# Fitting a helical minibinder to a PaaI family thioesterase

A protein surface that mixes charged and oily side chains poses a chemical problem: a partner has to cover the oily ones without leaving charges stranded away from water. The target here is a PaaI family thioesterase from Roseobacteraceae, and the binder is a 63-residue helical miniprotein rich in lysine and arginine. All structures are computer models, and every effect on binding is predicted from them rather than measured.

Target: MTPFEFAQTVFDAQPFTRDLGAELLEASADGVVVALDLAPRHLQQHGIVHGGVLSAMADIALAFAGGLAMGSDAVTSEFKINYIRPVTGAGLLVRAEALGVTKRQAVVQARVFAGEALCCVAQGTIIRV

Starting binder: MSTAERYRRKKRSLRILIRIYRSAKRKGKLTKEMGEFLKSLMKKIRKQIKKLKKKLKKEKEKQ

This is the structural model for those sequences.
Amino acid sequence: MTPFEFAQTVFDAQPFTRDLGAELLEASADGVVVALDLAPRHLQQHGIVHGGVLSAMADIALAFAGGLAMGSDAVTSEFKINYIRPVTGAGLLVRAEALGVTKRQAVVQARVFAGEALCCVAQGTIIRV
Amino acid sequence: MSTAERYRRKKRSLRILIRIYRSAKRKGKLTKEMGEFLKSLMKKIRKQIKKLKKKLKKEKEKQ
């Protein structure tokens, strides 16, 4: 089983992630790409993407990128997100990669795109479980 | 997860990428770098779909 195939199995087993509608597009020790097809349920009352959806996408990408970089099951300890601009459109892409890795933790960065527009940047600590 | 389920999810992933690509291109907001990145992802996913389709057909022939 390749690292991608293993990551895909874990990803598809997460009820929250499945209900959100997120899809894992690429995964290795070098990083992950996660996509979301935007639907009305992802919007806040004024028709832009809810901040909670953006932070969930970032957290998912951070955790998987950190876990793959460490080669371990992992959880998010903390992260910070900056919401750069409001999001509309057809879908999101999140690109995440580890910036520094030890046996027990990874510092990971995620960038959220709507089309080519950078809408969020997040950085966090992913720890081995 | 079954081969059939993996196949369906990968087709959905490709559909998402195509939708993102077309939306950005129509709006004139697709840089060369982002376009090439999205095309590279679509190419990889198409290869994965082809492999899953072959595996699914082989599994059905053995049942």

Each candidate carries swaps made in the parent, the best design so far. The starting binder is the first parent, and it has no reliable placement on the target, so its residues have no contacts to assign.

## Helix 1 and the amino terminus

Problem: Would Ile16→Val, in helix 1, make the binder hold on more firmly?

Solution: No, the predicted hold is about the same. The side chain is shorter, but the binder's position remains uncertain.

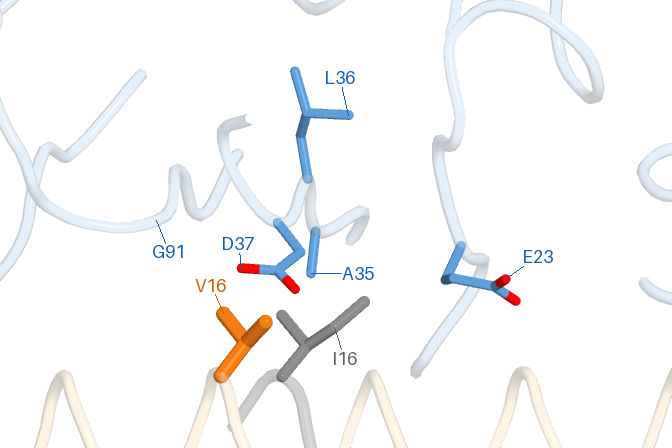
Ile16→Val near target Glu23 and Asp37, with the old side chain gray, the new one orange and target residues blue, as in all close-ups. In every panel, a dashed line is a polar contact in that particular model; a bond that most other predictions lack is treated as absent in the text.

Problem: Is a candidate with Leu17→His, in helix 1, worse at binding than the parent?

Solution: Yes, it is predicted to be worse. Histidine is more polar, but without a trustworthy placement no contact explains the loss.

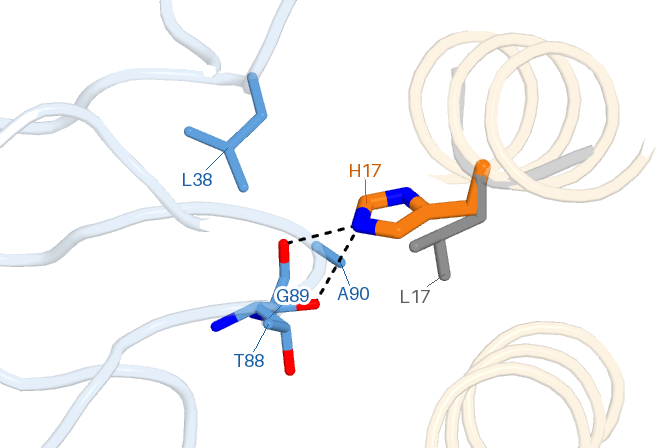
Leu17→His near target Leu38 and Ala90, with the old binder laid onto the new pose.

Problem: With Met1→Glu at the amino terminus and Leu17→Ile, is binding stronger or weaker?

Solution: Weaker, by prediction. The binder still finds no definite seat, and neither swap can be blamed alone.

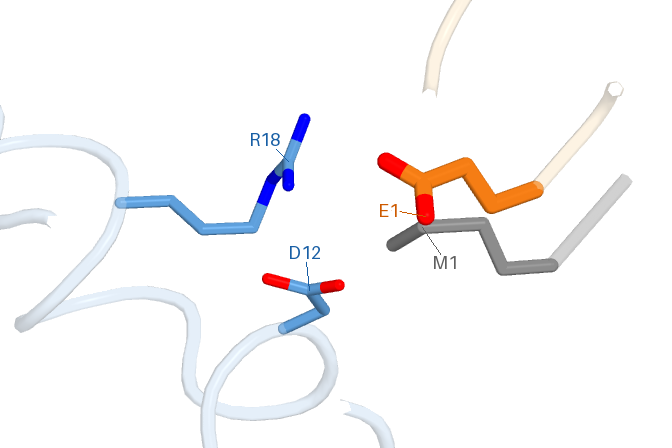
Met1→Glu near target Asp12 and Arg18.

Problem: Do Arg9→Tyr and Lys27→Gln, both in helix 1, undermine the parent?

Solution: Yes, computed binding falls. Both remove positive charge, but the placement is too uncertain to show whether that matters.

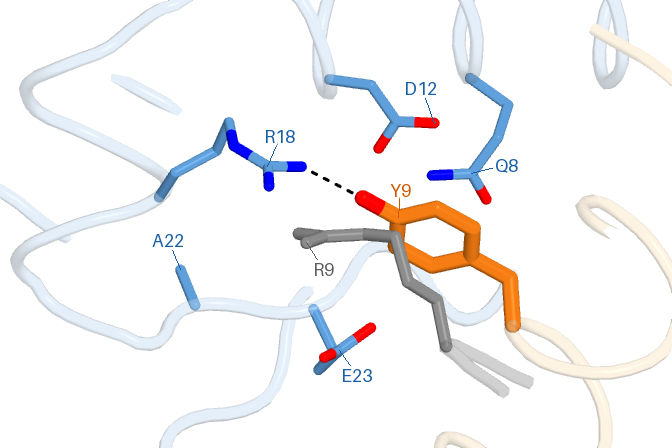
Arg9→Tyr near target Gln8, Asp12 and Glu23.

Problem: Do Met1→Ala and Glu5→Pro, near the start of helix 1, give a stronger binder, a weaker one or no change?

Solution: Essentially no change is predicted, and the binder remains unplaced. Proline is often tolerated in a helix's first turn.

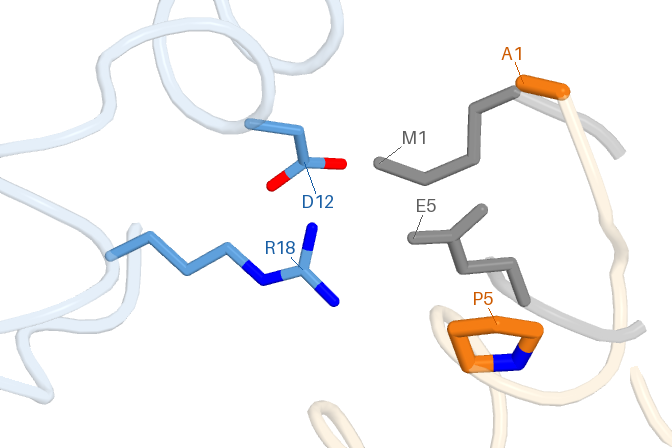
Met1→Ala and Glu5→Pro, shown with target Asp12 and Arg18.

Problem: Would Ser13→Val, which removes a hydroxyl from helix 1, firm up the hold?

Solution: No, the modelled hold stays about level, again without a dependable placement. The starting binder is still the parent.

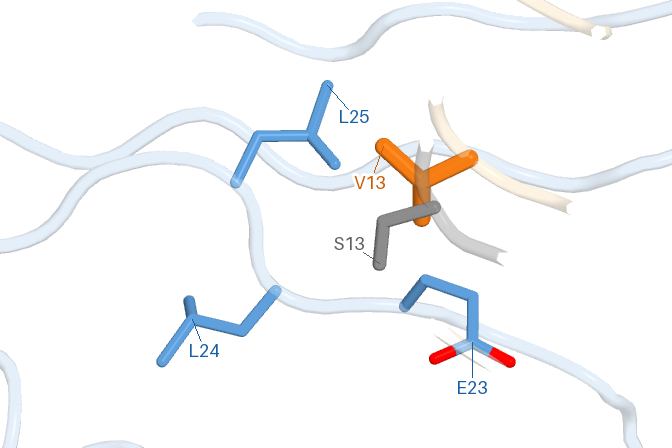
Ser13→Val near target Glu23, Leu24 and Leu25.

## The connecting loop and its flanking helices

Problem: Is a candidate with Ser23→Asn in helix 1 and Thr31→Ser in the loop a worse binder?

Solution: No, it is predicted to be better, and it becomes the parent. The binder now has a definite placement, with Ser31 hydrogen bonding to target Glu116 through both backbone and side chain. Asn23 makes no lasting contact. The loop may act as an anchor, though the swaps are not tested apart.

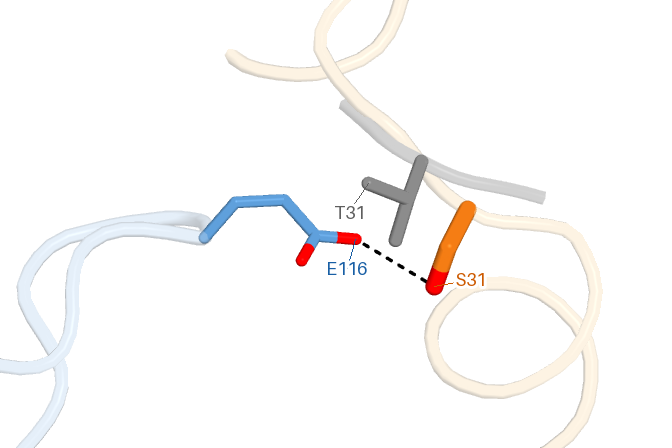
Thr31→Ser beside target Glu116.

Problem: Binder Arg6, in helix 1, forms a salt bridge with target Asp12, while Leu52, in helix 2, has no steady partner. Is binding stronger or weaker with Arg6→Phe and Leu52→Tyr?

Solution: Far stronger in the prediction, and both swaps carry forward. Phe6 lies against target Glu5 and Gln8, and Tyr52 rests on Glu5 and hydrogen bonds to it. Binder Met1 gains contact with target Gln8 and Thr9, and binder Arg9 with Asp12, while contacts from Arg9, Lys10 and Arg19 are lost elsewhere. The rings probably help by covering the carbon stems of polar side chains on the target helix, but their shares cannot be separated.

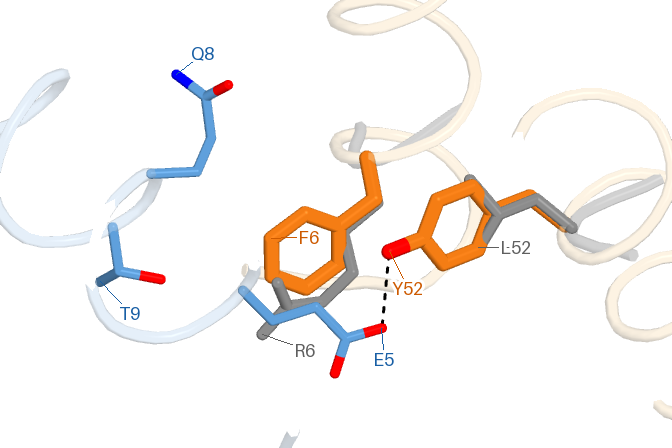
Arg6→Phe and Leu52→Tyr near target Glu5, Gln8 and Thr9, with the old binder laid onto the new pose.

## The acidic residues and neighbouring strands

Problem: Binder Arg12 leans on target Glu23 and forms a salt bridge with it. Does Arg12→Lys undermine the parent?

Solution: No, predicted binding keeps pace. Lysine preserves both interactions, although binder Ser13 loses its hydrogen bond to Glu23. Either long, positive side chain seems to serve, and Arg12 stays.

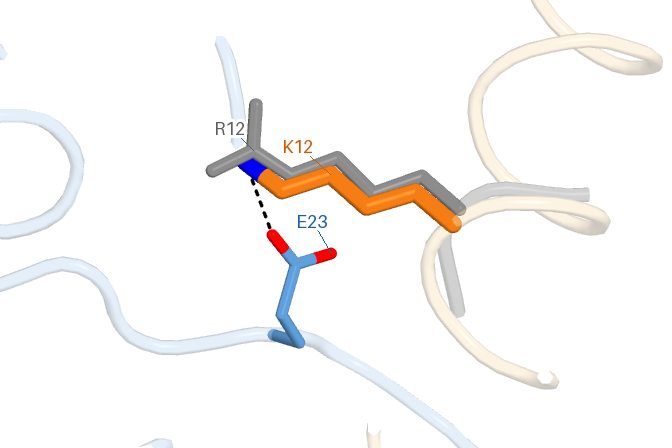
Arg12→Lys beside target Glu23.

Problem: Binder Arg19 touches target Asp37 and pairs with its charge, while Leu38, in helix 2, touches target Leu93. Do Arg19→Asp and Leu38→Ile make a stronger binder, a weaker one or no change?

Solution: A weaker binder is predicted. Asp19 puts negative charge beside Asp37. Ile38 still meets Leu93, and binder Ile20 joins it, but Phe37 leaves Leu93 and Leu41 leaves target Leu25. Repulsion is a likely cause, though disturbed packing may contribute.

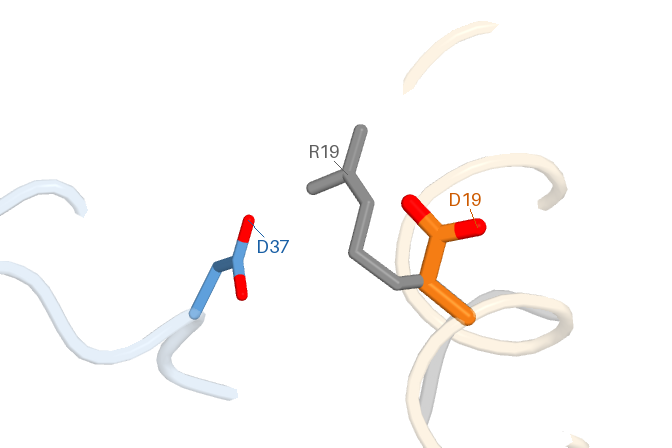
Arg19→Asp beside target Asp37.

Problem: Binder Lys29, in the loop, shares a backbone-to-backbone hydrogen bond with target Glu116. Would Lys29→Glu give a firmer hold?

Solution: Yes, the computed hold is firmer, and this candidate becomes the parent. The same backbone bond persists, so contacts do not explain the gain. Shedding a positive charge from a very basic binder may help.

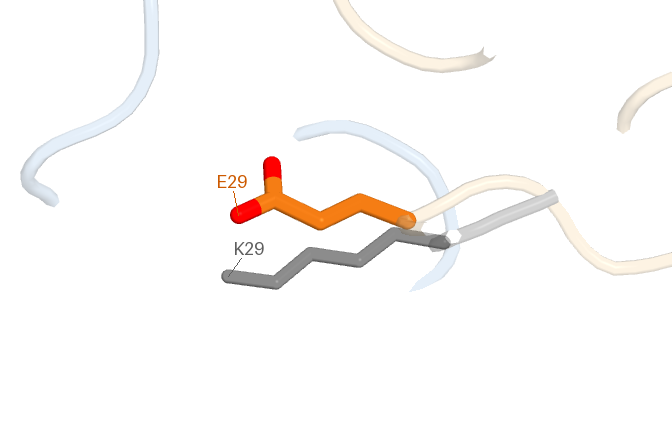
Lys29→Glu, with no target residue close enough to be drawn.

Problem: Binder Phe6 covers target Glu5 and Gln8, and Ile16 sits against Glu23 and Asp37. Is a candidate with Phe6→Leu and Ile16→Gly worse?

Solution: Yes, it is predicted to be far worse, and the binder loses its reliable placement. Leucine lacks the broad ring, while glycine removes a side chain and tends to loosen helices. Either or both could be responsible.

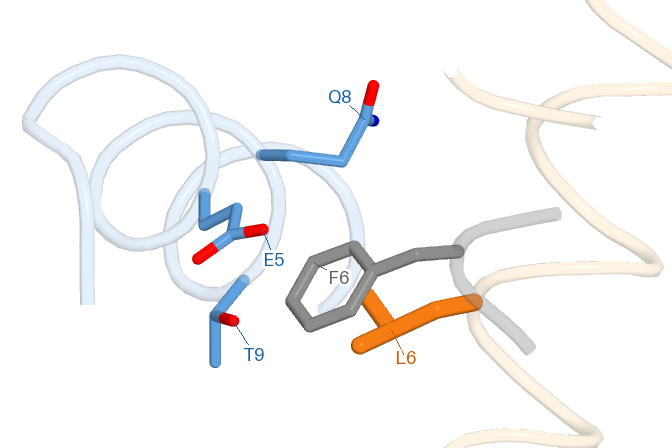
Phe6→Leu near target Glu5, Gln8 and Thr9.

Problem: Binder Ile20 rests on Gly91 in a target loop. Is binding stronger or weaker with Ile20→Leu?

Solution: Weaker, according to the model. Leu20 still meets Gly91, but binder Ser13, Leu38 and Ile45 lose their contacts with target Glu23, Leu93 and Leu25, respectively. The different branching may shift how both helices sit.

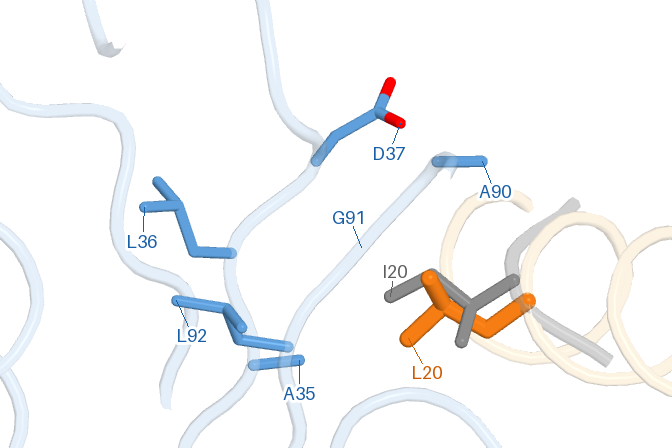
Ile20→Leu near target Asp37, Ala90 and Gly91.

Problem: Binder Arg9 touches target Asp12 and forms salt bridges with it and Glu23, while Ile16 contacts Glu23 and Asp37. Do Arg9→Thr and Ile16→Val undermine the parent?

Solution: No, they build on it in the prediction, and both are kept. Thr9 nestles against target Gln8 and hydrogen bonds to Asp12, while Val16 retains contact with Glu23. Binder Arg12 gains a salt bridge to Asp12, though it nears the like-charged target Arg18, and binder Lys10 loses a hydrogen bond to the Leu25 backbone. Smaller side chains may let helix 1 settle better. Ile16→Val was neutral in the unplaced starting binder, which does not establish its role here.

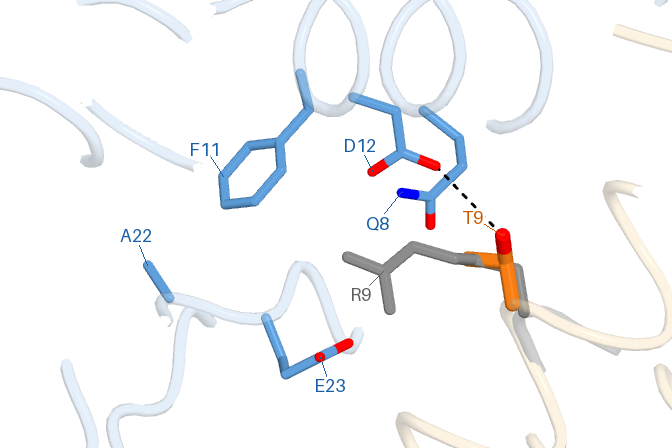
Arg9→Thr near target Gln8, Asp12 and Glu23.

## Helix 2 and the loop before it

Problem: Binder Lys39, in helix 2, has no steady target contact. Does Lys39→Leu give a stronger binder, a weaker one or no change?

Solution: No real change is predicted. Leucine finds no partner either, probably because the position lies outside the interface. Lys39 stays.

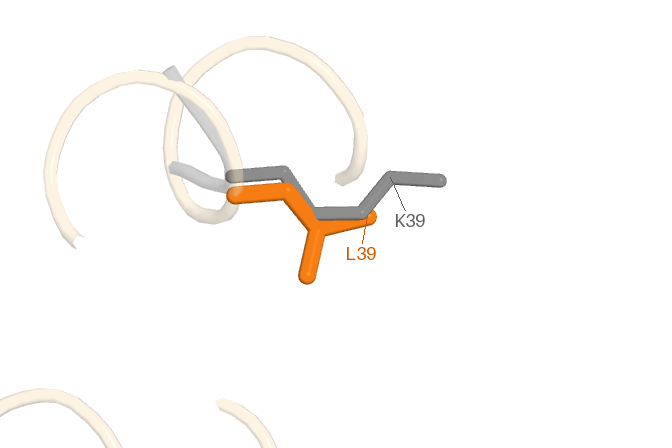
Lys39→Leu, with no target residue near enough to be drawn.

Problem: Binder Glu29 bonds backbone to backbone with target Glu116. Would Glu29→His hold on more firmly?

Solution: No, the expected hold is about equal, and Glu29 stays. The backbone bond survives, as it does with every residue tried here. Since largely neutral histidine matches glutamate, the earlier gain may come from losing lysine rather than adding an acid.

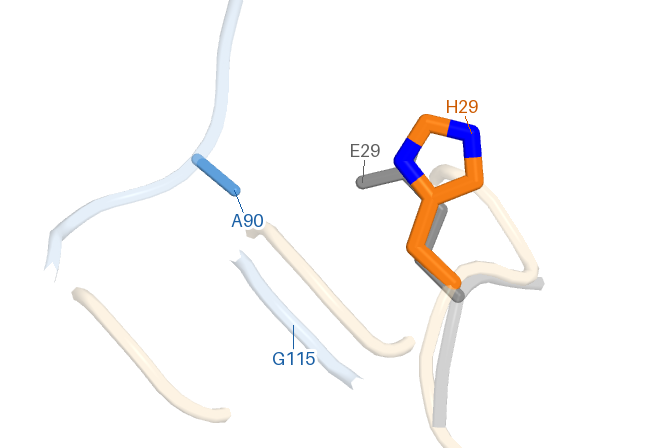
Glu29→His near target Ala90 and Gly115.

Problem: Binder Met34, in helix 2, lies against target Phe113 and Glu116. Is the Met34→Leu candidate worse?

Solution: Yes, it is predicted to be worse. Leu34 touches Gly115 and Glu116 but misses Phe113. Binder Glu29 loses its backbone bond and Phe37 leaves target Leu93, although Ser31 gains a hydrogen bond to Glu116 and Lys51 a salt bridge to target Glu5. Methionine's longer, flexible chain probably reaches Phe113 more easily.

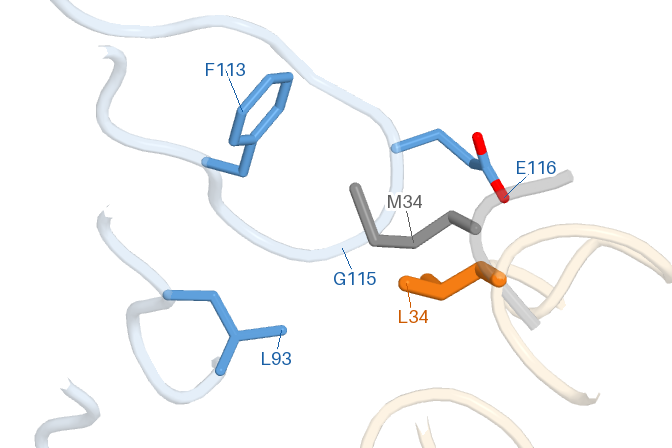
Met34→Leu near target Phe113, Gly115 and Glu116.

## What this target wants

The best design overall is the candidate that introduces Arg9→Thr and Ile16→Val, and it also inherits Arg6→Phe, Ser23→Asn, Lys29→Glu, Thr31→Ser and Leu52→Tyr. It has a confidently modelled interface and is predicted to bind far better than the starting binder.

Final binder: MSTAEFYRTKKRSLRVLIRIYRNAKRKGELSKEMGEFLKSLMKKIRKQIKKYKKKLKKEKEKQ

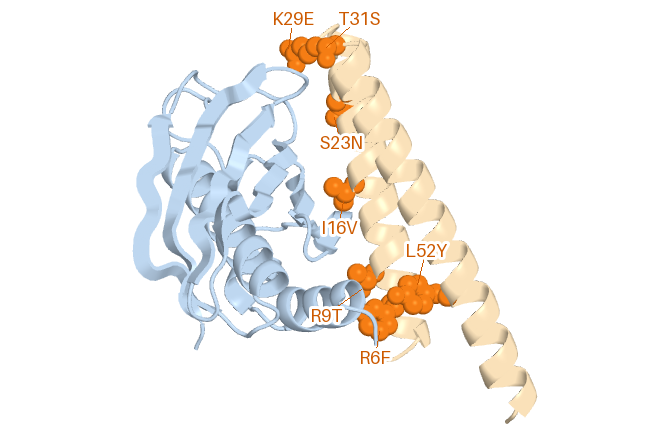
The final complex, with the target pale blue, the binder pale orange and the side chains that differ from the start as orange spheres.

The predictions favor aromatic rings at binder positions 6 and 52, against the target helix bearing Glu5 and Gln8. Along helix 1, they favor a small hydroxyl-bearing residue at 9 for target Asp12, paired with a compact nonpolar one at 16 for Glu23. Positive side chains at 12 and 19 suit the target's Asp12, Glu23 and Asp37, and isoleucine suits position 20.

In the binder loop, the backbone at 29 and serine at 31 engage target Glu116, with glutamate or histidine preferred to lysine at 29. The oily contacts come from binder Met34 on target Phe113, Phe37 and Leu38 on Leu93, and Leu17 and Ile45 on Leu25.

The predictions argue against leucine at 20 or 34, conservative as those swaps look. With less certainty, because each is tested alongside another swap, they also argue against an acid facing target Asp37, losing the ring at 6, and glycine at 16.